The target was the type III secretion chaperone SycE from Waddlia chondrophila.

Target sequence: MLSITKETLIDFLKKNGFKSEIQKETGQVVSILKIANREFPLFLRPFEGSELLQLLVFIPIPIKSRAKSDLARLLHQINKELDIPGFGMDEDSDTCFYRVMLPTIDNKIDERVLESYLKSLTLICEQIAPTVIAVASEVATFEEILRKAKNAG

Starting minibinder sequence: ESLFDFFNFEEILESLDPDEQEKLEEMLKELFDNISQEDYDNMSDDDKKEYEELVLFYQYYAYIKMWERI

All structures and outcomes here were predicted by computation, not measured.

With W67H/I70Q, the binder was predicted to form its complex far less readily. Binder W67, on the fourth helix, had rested against target T26 and R45, while the terminal I70 only grazed R45 and Q54. The mutant could not be placed reliably on the target. Histidine offers much less surface than tryptophan, a possible cause, though the two swaps were not separated.

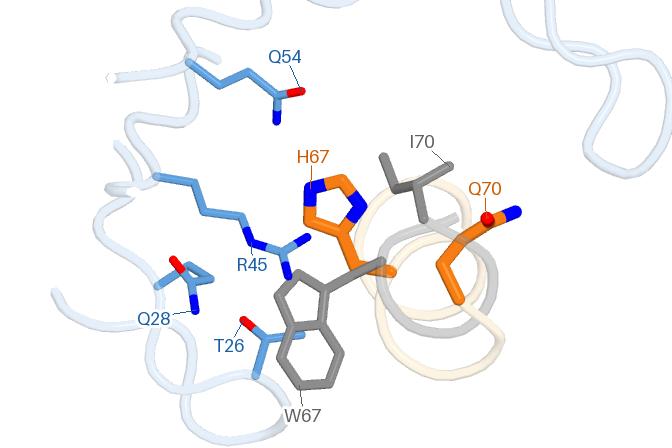
W67H/I70Q laid onto the earlier pose near target T26, Q28, R45 and Q54, with old side chains gray, new ones orange and target residues blue. Throughout, dashed lines are the polar contacts of just the one model drawn; only those that persist from model to model count as bonds in the text.

Relative to the starting design, N34S/W67Y made the predicted interaction stronger, and this mutant became the working design. Binder Y67 kept tryptophan's packing against target T26 and R45, added packing and a hydrogen bond with Q28, and bonded to R45 through its backbone. A ring with a hydroxyl plausibly suits this polar patch. Binder position 34 only brushed target K64 either way, making tyrosine the likelier contributor.

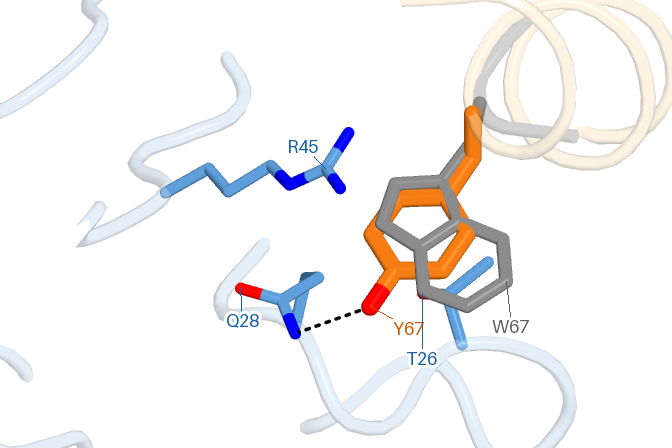
W67Y beside target T26, Q28 and R45.

L56R/M66A was very unfavorable for predicted binding. Both positions lie on the binder's fourth helix. L56 had packed against target E39 and P41, but arginine found no lasting contact, despite the nearby acid. M66 had lain against target F58, D90 and F97, and the shorter alanine no longer reached F97. Either loss of nonpolar packing could have mattered.

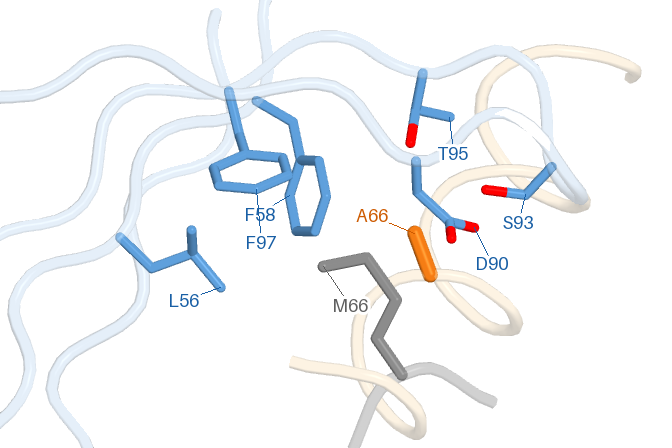
M66A among target F58, D90, T95 and F97.

The computed effect of L3V/D33E on binding was about nil, so neither swap was kept. Near the binder's N-terminus, L3 had touched target K19, S20, E21 and S31, whereas valine merely skimmed E39. On the second helix, E33 made the same hydrogen bonds to target K64 and S65 as aspartate had. The leucine's contacts appeared dispensable.

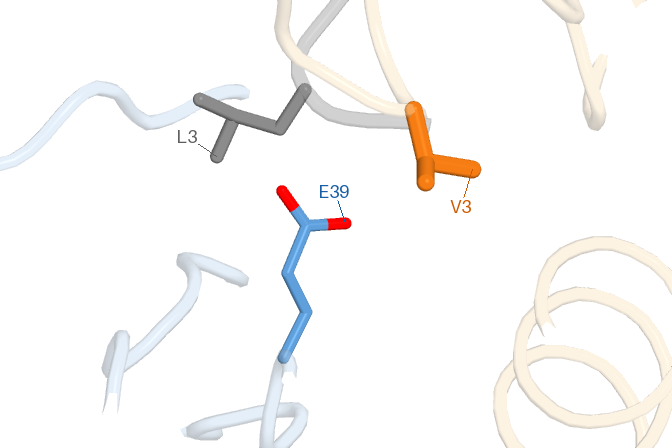
L3V near target E39, with the old binder laid onto the new pose.

Predicted target engagement fell sharply with S34Y/M66K, and the mutant had no dependable bound structure. Binder S34 had been marginal, just reaching target K64, while M66 had sat against target F58, D90 and F97. Lysine might pair with D90, but it would also bring a charge up against the phenylalanines. That is a plausible cost, although the bulky Y34 could have contributed.

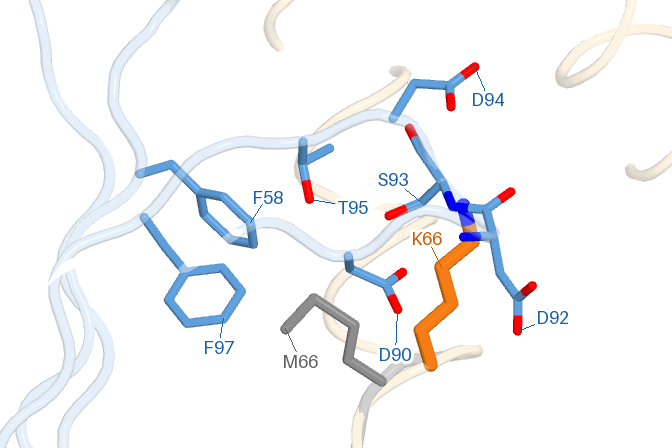
M66K laid onto the earlier pose near target F58, D90 and F97.

Modelled binding with L3D/L13F/Y67F worsened greatly. Binder D3 gave up leucine's contacts and sat near target E39, acid against acid. F13, on the first helix, packed on target E25, which leucine had hardly reached. F67 kept tyrosine's packing but, lacking the hydroxyl, lost the hydrogen bond to target Q28. Since valine had been tolerated at position 3, the new charge was a suspect alongside the missing hydroxyl.

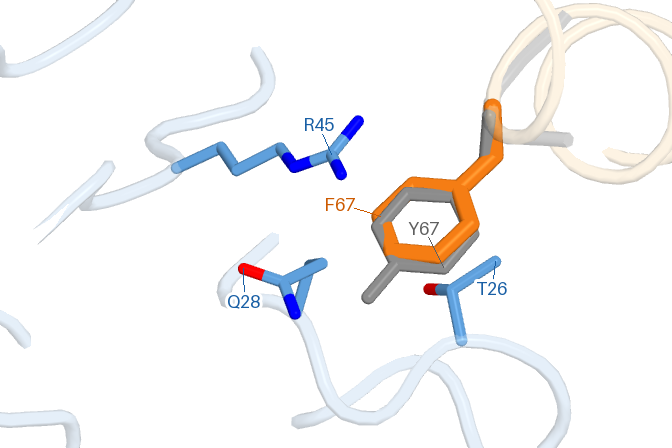
Y67F beside target T26, Q28 and R45.

After E1H/Y51Q, the complex was expected to form much less readily, and no convincing binding arrangement emerged. Binder E1 had only glanced off target E21, while Y51, on the fourth helix, had packed against target P62. Aromatic rings sit well on proline, so glutamine may have removed useful support, but these modest contacts hardly explain so large a drop.

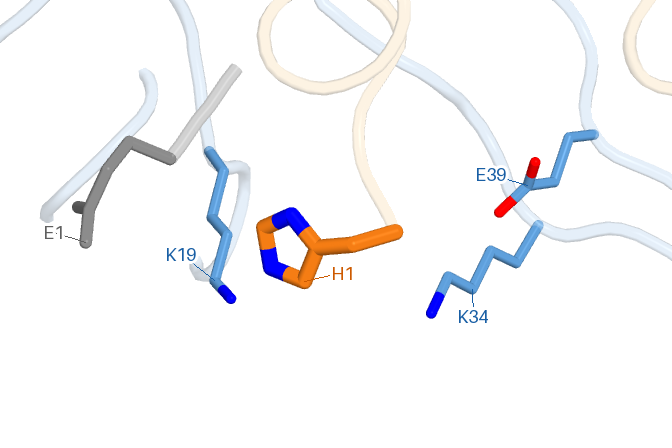
E1H laid onto the earlier pose near target K19, K34 and E39.

Compared with the working design, D33E/V55F/Y63N strengthened the predicted interaction, and all three swaps were carried forward. On the binder's fourth helix, F55 added target I61 to valine's contacts with P60 and P62, a nonpolar stretch suited to a larger ring. N63 still packed on target F43 and F58 and now hydrogen-bonded to Q28, which binder Y67 stopped doing. Binder E33 kept aspartate's bonds, and E52 gained a salt bridge to target R38. The gain could not be assigned to one swap.

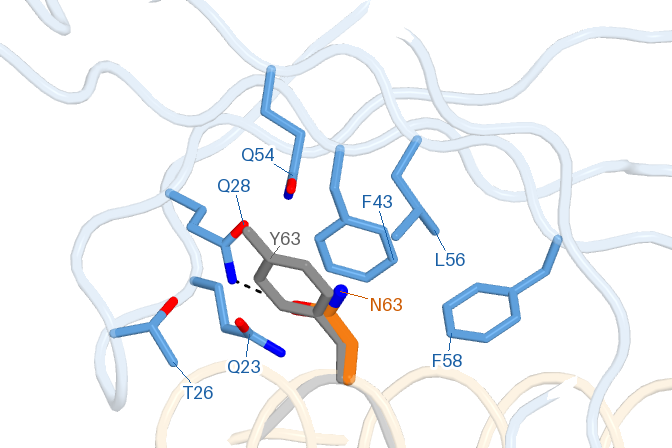
Y63N among target Q23, Q28, F43 and F58.

I64N/Y67A was strongly unfavorable for modelled binding, leaving the binder's position uncertain. Binder I64 had packed on target Q23, E25 and T26. One helical turn along, Y67 had covered target T26, Q28 and R45 and bonded to the T26 backbone. These target residues are polar, but their carbon atoms still offer a packing surface, which asparagine and alanine probably covered poorly.

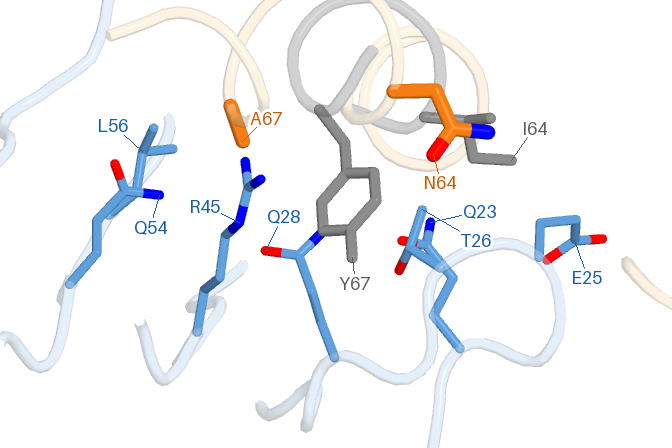
I64N/Y67A laid onto the earlier pose near target Q23, E25, T26, Q28 and R45.

The predicted effect of S2Y/N63V on binding was severely negative, with no trustworthy complex to inspect. Binder S2 had made only glancing contact with target E39. N63 had bonded to target Q28 while packing on F43 and F58. Valine cannot make that side-chain bond and lacks the reach of the original tyrosine, so it may have offered the advantages of neither. The effect of Y2 remained unresolved.

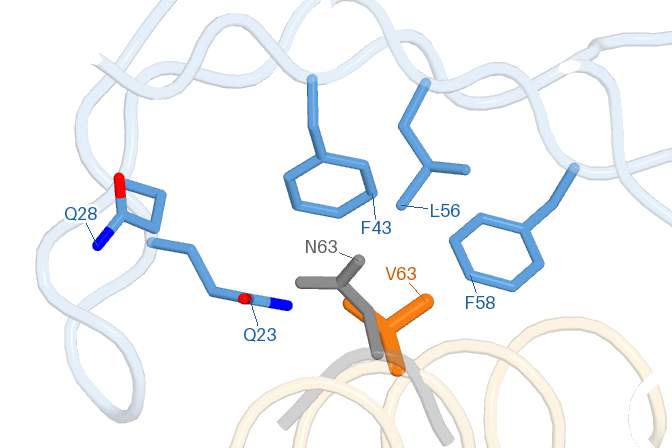
N63V among target Q28, F43 and F58.

Computed target engagement improved with F6P/I70Q, which became the working design. Binder P6, on the first helix, kept phenylalanine's contact with target E21 and added V30. At the other end, Q70 hydrogen-bonded to target R45, which isoleucine had only brushed, and an amide is a natural partner for arginine. Either swap could have helped. The presence of I70Q here also pointed to W67H as the earlier problem, though the background had changed.

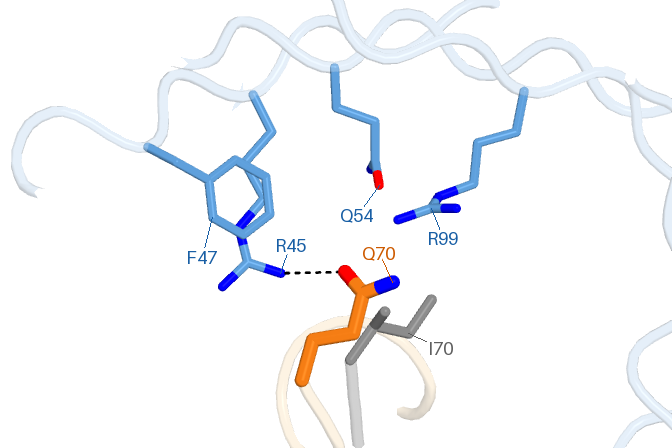
I70Q near target R45, F47, Q54 and R99.

Predicted binding with E10D/I35V held about level, and the working design stayed as it was. Binder D10 packed on target K24 as glutamate had, and added a hydrogen bond to its backbone. In the loop after the binder's second helix, V35 kept isoleucine's bond to target K64. That bond uses the binder's backbone, which may be why a smaller side chain was tolerated.

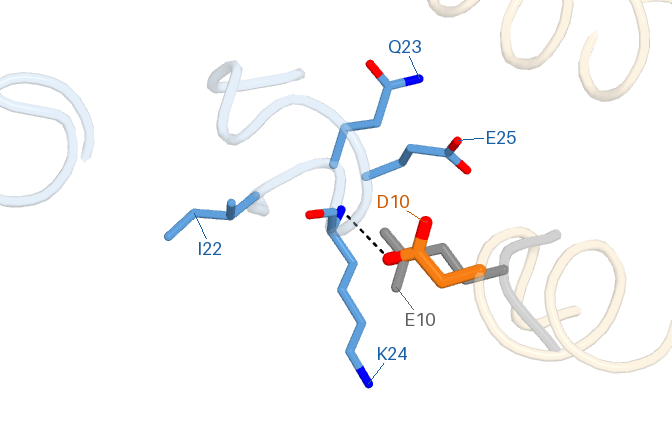
E10D beside target Q23, K24 and E25.

Given Y40A/N63Q/I64F, the binder was predicted to form its complex far less easily. A40, on the third helix, lost tyrosine's faint contact with target R38. Binder Q63 kept asparagine's contacts and added a hydrogen bond to target Q23, but F64 lost isoleucine's packing there. Binder Y60 also lost its contacts with target Q23 and its bond to E25. The larger side chains may have displaced this neighbor.

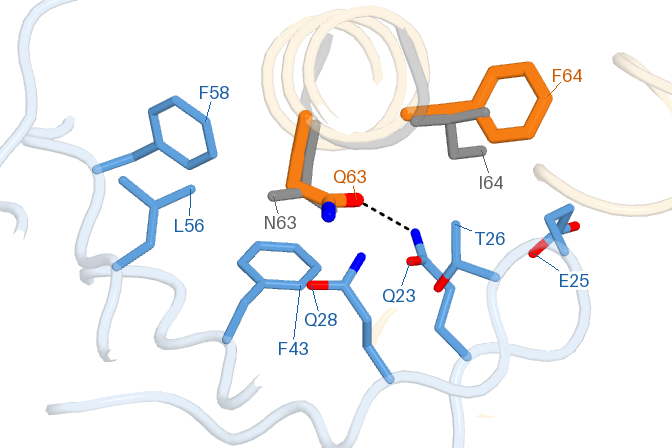
N63Q/I64F among target Q23, E25, T26, Q28, F43 and F58.

Against the working design, L56Y/Q59A made the modelled interaction much weaker. Binder Y56 stayed on target P41 but traded E39 for V30. Binder A59 packed on target P41 and F58, yet could not make glutamine's hydrogen bond to the backbone of target I59. Losing that bond may have been costly, as may fitting a larger ring into leucine's place.

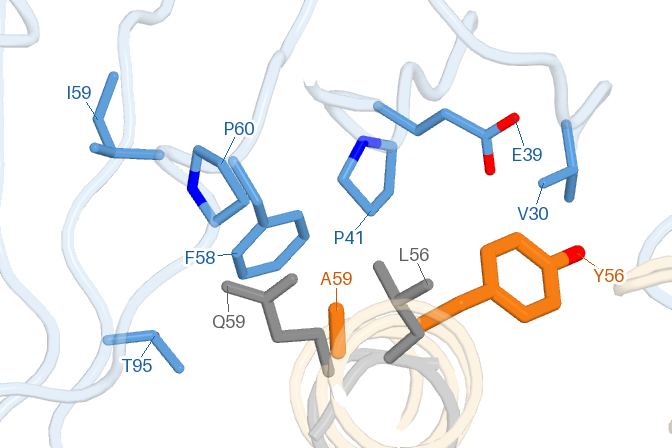
L56Y/Q59A among target V30, E39, P41, F58 and I59.

L3M/Y60I/I64E was highly unfavorable for predicted binding. Binder M3 lost the backbone bond that leucine by then made to target E39. Binder I60 kept its backbone bond to target Q23 and touched F43, but gave up tyrosine's packing on Q23 and E25 and its hydrogen bond to E25. Binder E64 lost contact with Q23 and put a negative charge beside that same glutamate. Target E25 thus exchanged a bonding partner for a likely repulsion.

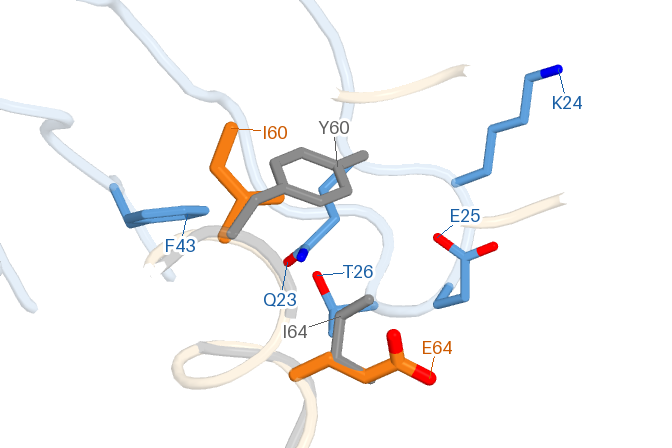
Y60I/I64E beside target Q23, E25, T26 and F43.

The computed effect of L13R/E52D/Y60F on binding was unfavorable. Binder R13 formed a salt bridge with target E25, which leucine had scarcely touched. However, the shorter D52 lost glutamate's salt bridge to target R38. Binder F60, without a hydroxyl, lost the bond to target E25 and packed on V30, P41 and F43 instead. The new charge pair apparently did not make up for those changes.

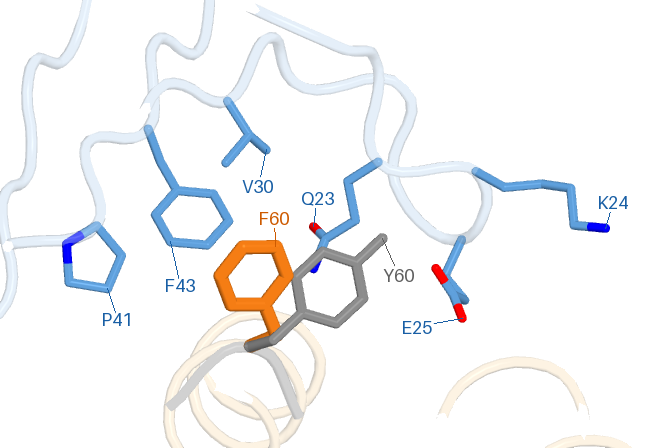
Y60F among target Q23, E25, V30, P41 and F43.

The best design overall combined F6P, D33E, N34S, V55F, Y63N, W67Y and I70Q. It was predicted to bind far better than the start, with a confidently modelled interface.

Final sequence: ESLFDPFNFEEILESLDPDEQEKLEEMLKELFESISQEDYDNMSDDDKKEYEELFLFYQYYANIKMYERQ

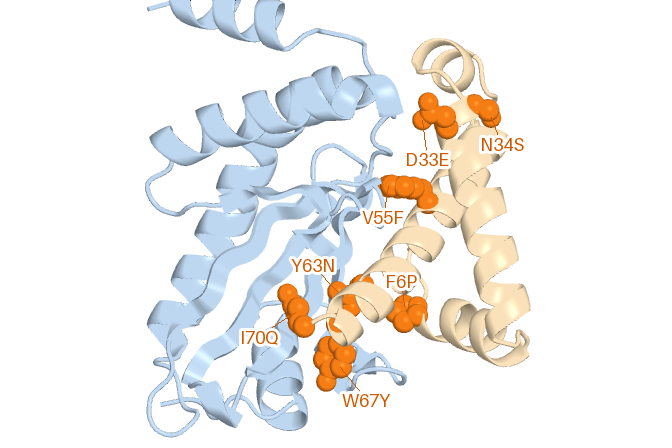
The whole final complex, with the target pale blue, the binder pale orange and side chains that differ from the start as orange spheres.

For this target, the predictions favor an interface carried by the binder's fourth helix, with nonpolar packing supported by well-placed polar groups. Most swaps came in groups, so each preference is an inference. The packing comes from binder F55 on target P60 to P62, L56 on P41, I64 on Q23, E25 and T26, and M66 on F58 and F97. The polar positions favor glutamate at binder 52 for target R38, glutamine at 59 for the I59 backbone, tyrosine at 60 for E25, and asparagine at 63 for Q28. Tyrosine at 67 and glutamine at 70 suit the patch around target R45.

Outside that helix, binder F4 and P6 cover target V30, and residues 32 to 35 hold target K64 and S65, largely through backbone bonds. Conservative swaps at binder 10, 33 and 35 appeared tolerable. The predictions argue against charges at binder 56, 64 and 66, small side chains at 66 and 67, and losing the hydrogen-bonding groups at 59 and 60. They also discourage new acids beside target E25 or E39.